# Side-chain swaps in a minibinder against an isochorismatase-like protein

The target, an isochorismatase-like domain-containing protein from Veillonellaceae, poses a mixed chemical problem. Its site combines nonpolar helical side chains, acidic and basic residues, and exposed backbone, so a binder must cover a greasy surface while accommodating the polar groups around it.

Target sequence: MPQAYLLFNMQRHILSSRTDAPSLLQTIEKAIVAEKRNPTIATDLFFIHHIPQYIASSEADTLYQTTYGIHPSLLPYSLLSSTIYTGTVGCPDLLVEMKEYSRIICMGLFLDTHILMNSLALKTQFPQKEICILDKGCASTVPQIQKPTYEILSACHITIFSTTSST

Starting 66-residue minibinder: MTTKAKIEKTSRRISNLVIALDGLQNNEEARKSDRGRLMIELYIDEIPRLSKELPALKAQYARENS

Every structure and binding outcome here is computed, and none is measured.

In the starting model, binder helix 3 lays L38, M39, L42 and Y43 across a patch formed by target V33, P76, Y77, L79 and L80. Binder R35, E41, E46 and R49 pair with target E29, R37, K36 and D44, respectively, while helix 1 runs along target L79 to S82. Each candidate is compared with the parent sequence, the best design up to that point.

## R35V and L38I

Together, R35V and L38I are predicted to destabilize the complex strongly. Valine loses the arginine's salt bridge to target E29 and its hydrogen bond to the S73 backbone. Isoleucine still meets target V33, but binder L42 loses touch with target Y77. The missing polar links are a plausible cause, although this pair cannot apportion the damage.

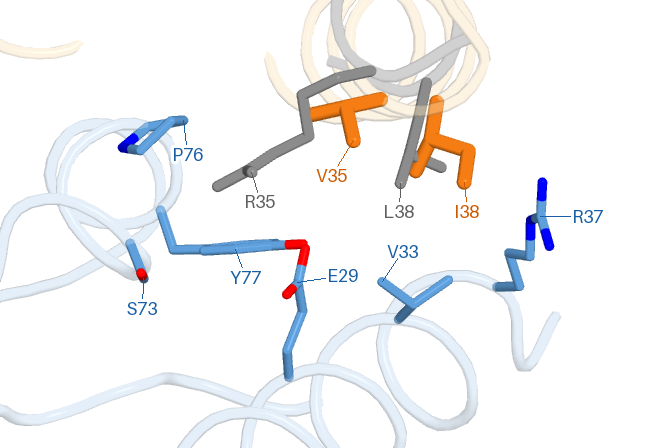
R35V and L38I, with old side chains in gray, new ones in orange, and target E29, V33, R37, S73, P76 and Y77 in blue. In every panel, a dashed line is a polar contact in that particular model; the discussion ignores those that don't recur across predictions.

## N16Y

N16Y, on helix 1, is predicted to destabilize the complex. Tyrosine rests against target L79, which asparagine only grazes, but binder R13 loses its hydrogen bond to the target L80 backbone. The added packing apparently fails to pay for the disturbance nearby.

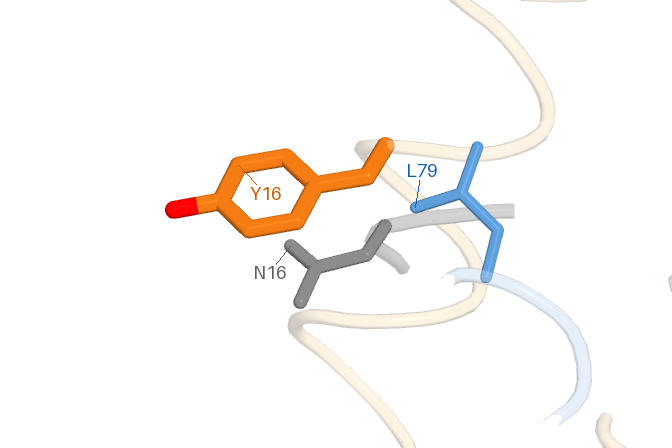
N16Y beside target L79.

## L38W

Strong destabilization is predicted for L38W. Leucine contacts target V33, whereas tryptophan also reaches K36 and R37 and hydrogen-bonds to Y77. Binder E41 and E46 lose their salt bridges to those basic residues, and binder R13 shifts its backbone partner from target L80 to S81. The bulky ring probably crowds out useful charge pairs.

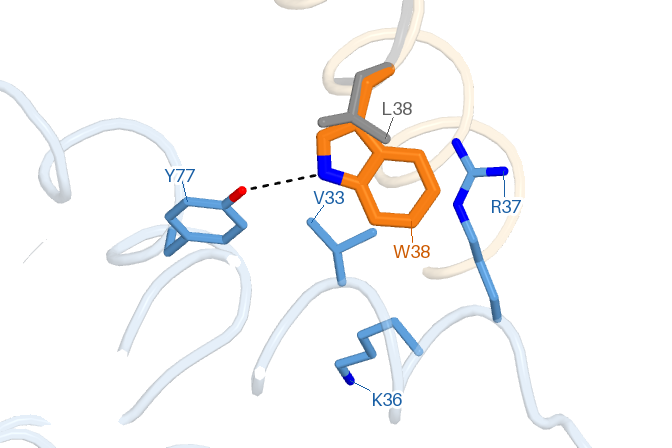
L38W with target V33, K36, R37 and Y77.

## E41W

The E41W swap is predicted to make the complex much less stable. A salt bridge to target R37 gives way to packing against K36, and binder K9 loses its hydrogen bond to target S82. This basic stretch of target helix seems better served by a carboxylate than by an aromatic ring.

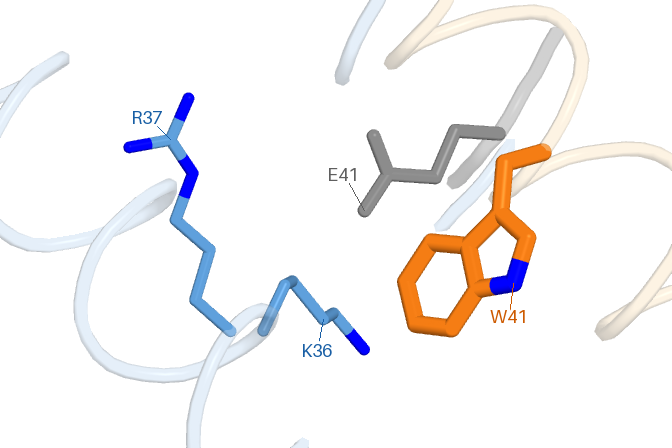
E41W near target K36 and R37.

## M39F

M39F is predicted to stabilize the complex and enters the parent sequence. Both side chains lie against target P76 and Y77, so the partners alone do not explain the gain. A flat, less flexible phenyl group may fit those rings better than methionine does.

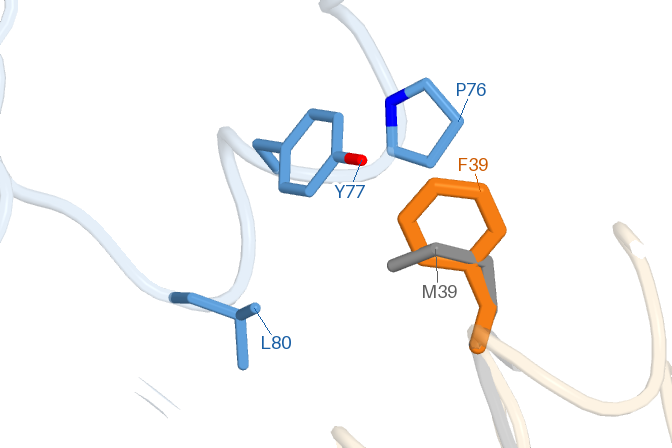
M39F with target P76, Y77 and L80.

## K9R

K9R leaves predicted stability essentially unchanged, and the parent sequence keeps lysine. Arginine only brushes target S82, giving up the lysine's hydrogen bond, while binder R13 gains a bond to that serine. The two changes may offset each other.

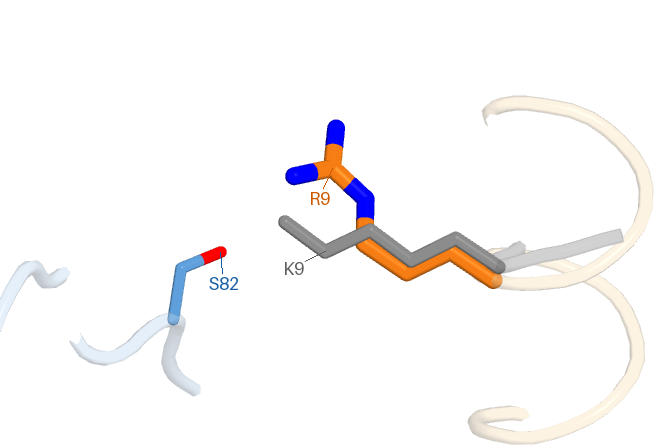
K9R beside target S82.

## L38I

On its own, L38I is predicted to destabilize the complex. Either isomer contacts target V33, so the cause is not evident from the contacts. Isoleucine branches closer to the backbone, which may suit both the helix and the local packing less well.

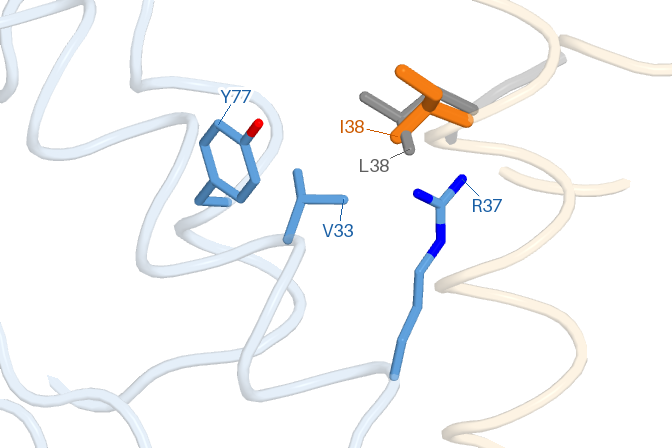
L38I with target V33, R37 and Y77.

## E53R

The charge reversal E53R is predicted to stabilize the complex and is carried forward. Glutamate at this helix 3 position has no lasting target contact, whereas arginine forms a salt bridge with target D44. Offering a positive partner to that acid likely accounts for the benefit.

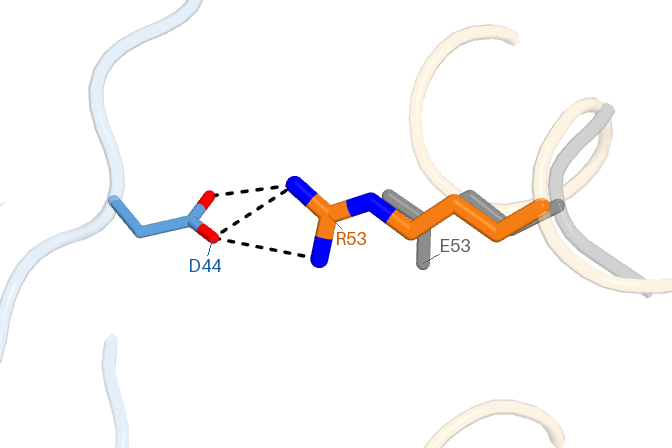
E53R and target D44.

## R13Y and E41M

The candidate carrying R13Y and E41M is predicted to form a less stable complex. Tyrosine trades the hydrogen bond to the target L80 backbone for bonds to the S81 backbone and S82, and also leans on S81. Methionine stays against target R37 but cannot pair with its charge. That loss may outweigh the new bonds, though neither swap is isolated.

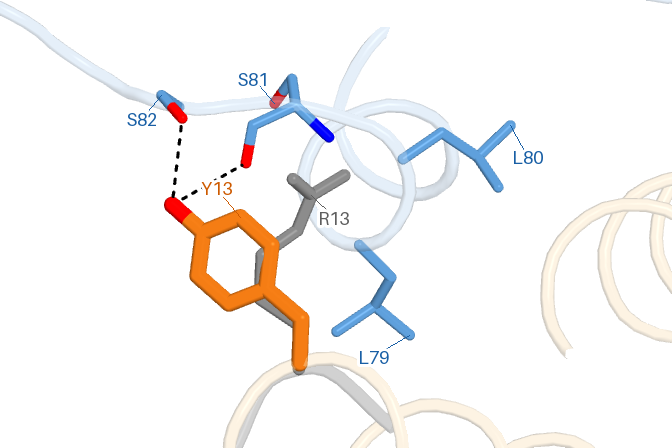
R13Y along target L79, L80, S81 and S82.

## N16R and Y43I

Combining N16R with Y43I is predicted to destabilize the complex. Arginine loses the asparagine's faint contact with target L79 and finds no steady partner. Tyrosine 43 covers target L79 and L80 and hydrogen-bonds to the P76 backbone, whereas isoleucine scarcely reaches L79. Losing both ring and hydroxyl is a likely cost, but N16R may contribute.

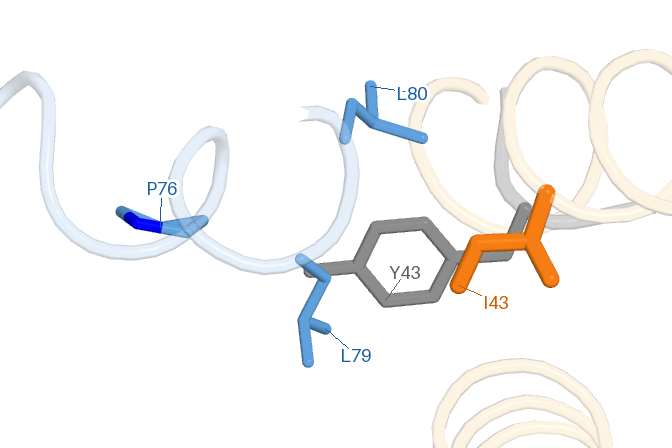
Y43I with target P76, L79 and L80.

## K9R and R13M

Made together, K9R and R13M are predicted to stabilize the complex, and both join the parent sequence. Position 9 exchanges its hydrogen bond to target S82 for packing there and a salt bridge to E97. Methionine gives up the bond to the target L80 backbone and settles against S81. Since K9R alone is neutral in an earlier parent sequence, removing the neighboring arginine may free binder R9 to reach the acid, although R13M could also help independently.

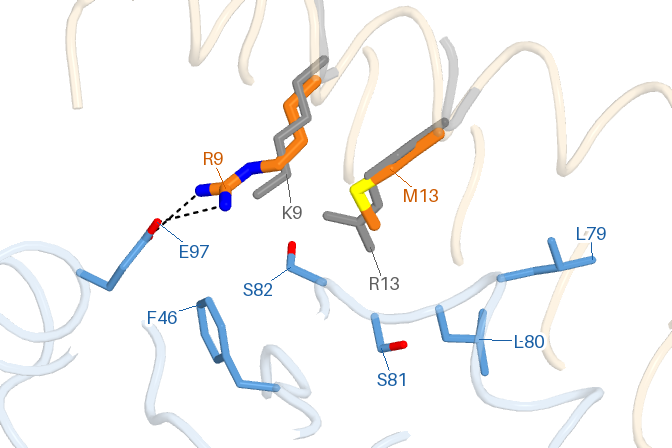
K9R and R13M with target F46, L79 to S82, and E97.

## M13R and F39L

Destabilization is predicted when M13R accompanies F39L. Arginine regains the hydrogen bond to the target L80 backbone and keeps contact with S81. Leucine still meets target P76 and Y77, and binder L42 also gains contact with that tyrosine. These contacts do not explain the decline, which could reflect the lost aromatic ring, the neighboring arginines, or both.

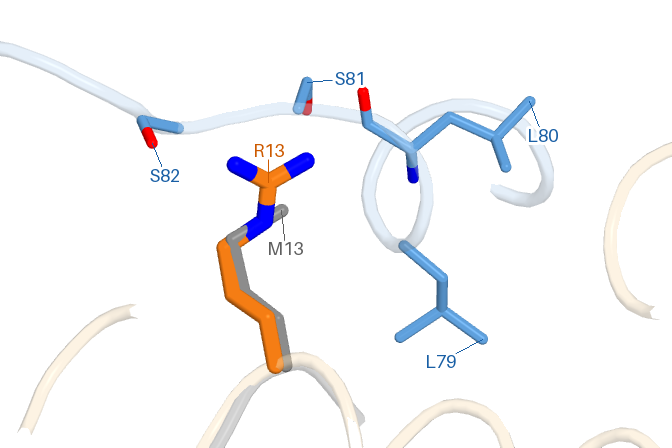
M13R beside target L79 to S82.

## I44S

I44S is predicted neither to stabilize nor to destabilize the complex appreciably, and it is not retained. Neither side chain holds a contact with the target, which probably explains the tolerance at this helix 3 position.

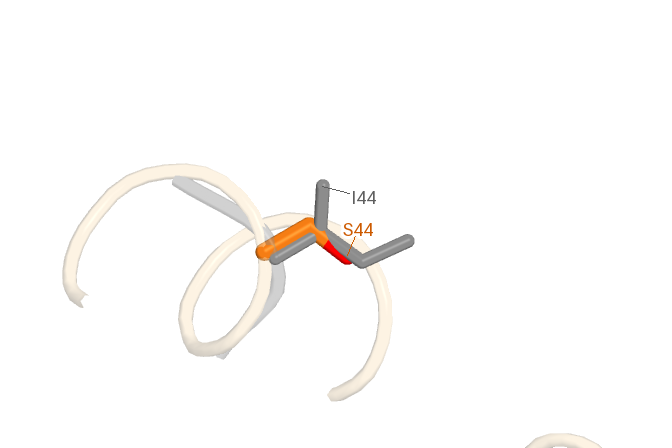
I44S, with no target residue near enough to be drawn.

## L42Y

L42Y is predicted to destabilize the complex severely. Tyrosine keeps the contact with target L80 and adds K36 and Y77. However, binder L38 leaves target V33, and binder E41 loses its salt bridge to target R37. As with L38W, extra bulk appears to displace neighboring interactions.

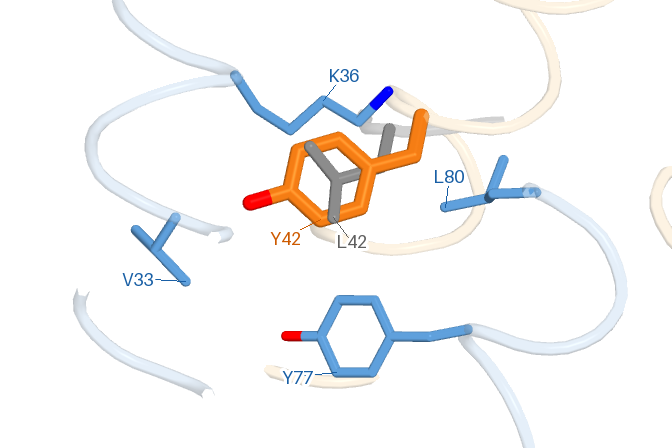
L42Y among target V33, K36, Y77 and L80.

## R9A and M13I

Predicted stability falls with R9A and M13I. Alanine loses both the packing on target S82 and the salt bridge to E97, while isoleucine leaves target S81 and merely skims L79. Both shorter side chains seem to loosen the hold of helix 1, in unknown proportions.

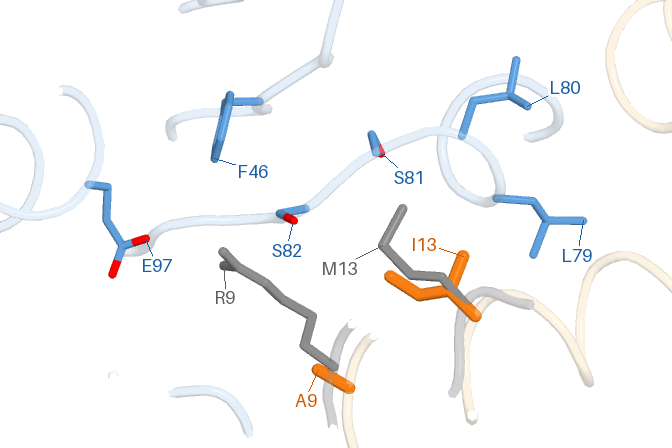
R9A and M13I with target F46, L79 to S82, and E97.

## L42V

The L42V swap is predicted to destabilize the complex. Valine still touches target L80, binder M13 gains contact with that residue, and binder R9 adds a hydrogen bond to target S82. No lost partner explains the result. Valine may underfill a space that leucine fits and tyrosine overfills.

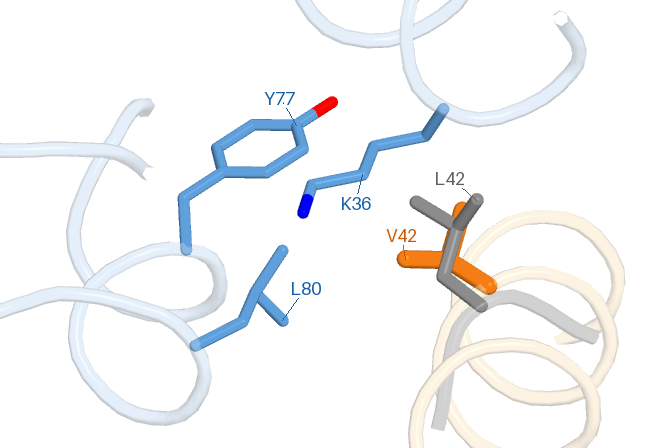
L42V near target K36, Y77 and L80.

## R9H and Y43W

A less stable complex is predicted for R9H with Y43W. Histidine touches and hydrogen-bonds to target S82 but lacks the salt bridge to E97. Tryptophan preserves the tyrosine's contacts and adds packing against target P76. Elsewhere, the binder M1 backbone bonds to target E97, and binder M13 meets target L80. The lost charge pair or the larger ring may outweigh these additions.

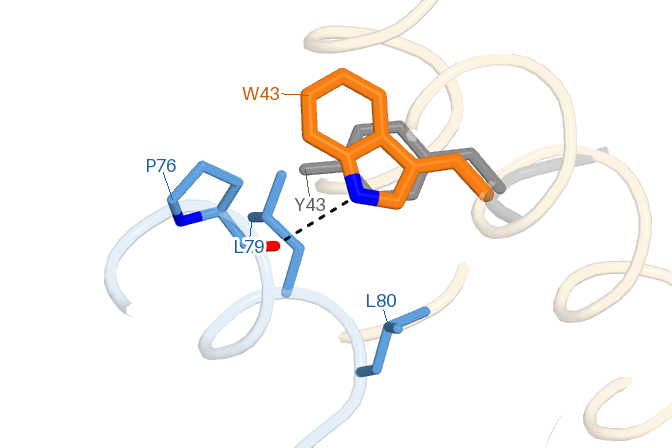
Y43W with target P76, L79 and L80.

## E41L and R53E

E41L and R53E are jointly predicted to destabilize the complex. Leucine lies against target R37 without the former salt bridge, and glutamate replaces the pairing with target D44 by a nearby like charge. Both changes plausibly worsen the electrostatic match, and the second undoes a swap that is favorable alone.

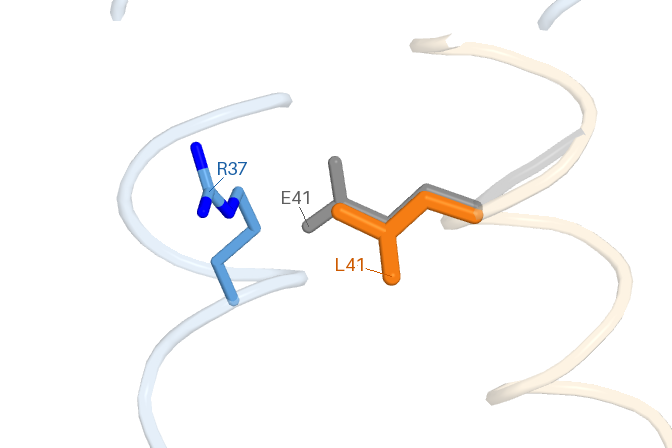
E41L beside target R37.

## The design with K9R, R13M, M39F and E53R

The best design overall has this sequence: MTTKAKIERTSRMISNLVIALDGLQNNEEARKSDRGRLFIELYIDEIPRLSKRLPALKAQYARENS

Its four swaps are predicted to stabilize the complex greatly relative to the start, and its interface is modelled with confidence.

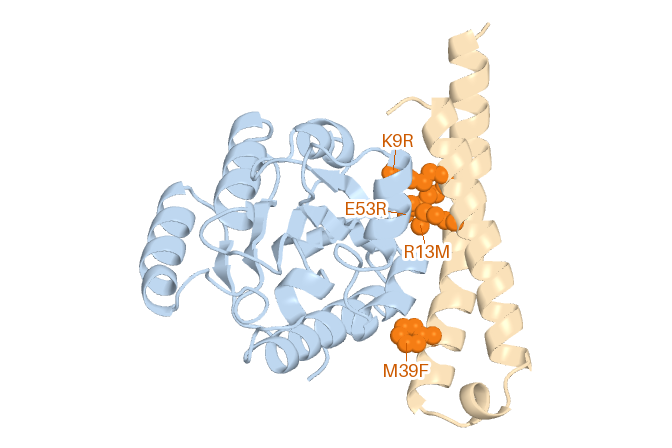
The whole complex, with the target in pale blue, the binder in pale orange, and the side chains from K9R, R13M, M39F and E53R as orange spheres.

## What this target wants from a binder

The predictions favor a closely fitted nonpolar center on binder helix 3. Leucine suits positions 38 and 42, against target V33 and L80, and phenylalanine suits position 39, against target P76 and Y77. Binder Y43 offers a ring to target L79 and L80 and a hydrogen bond to the P76 backbone, though it is varied only in paired swaps.

Around that center, the models favor complementary charges: binder E41 opposite target R37, binder R53 opposite target D44 and, on less direct evidence, binder R35 opposite target E29. On helix 1, they prefer R9 and M13 in combination, reaching target E97, S82 and S81.

The predictions disfavor large aromatic or beta-branched side chains at binder positions 38 and 42, nonpolar replacements for binder E41, and an acid at position 53. Added contact is a poor guide at this site, since candidates that gain packing while breaking a salt bridge repeatedly lose predicted stability.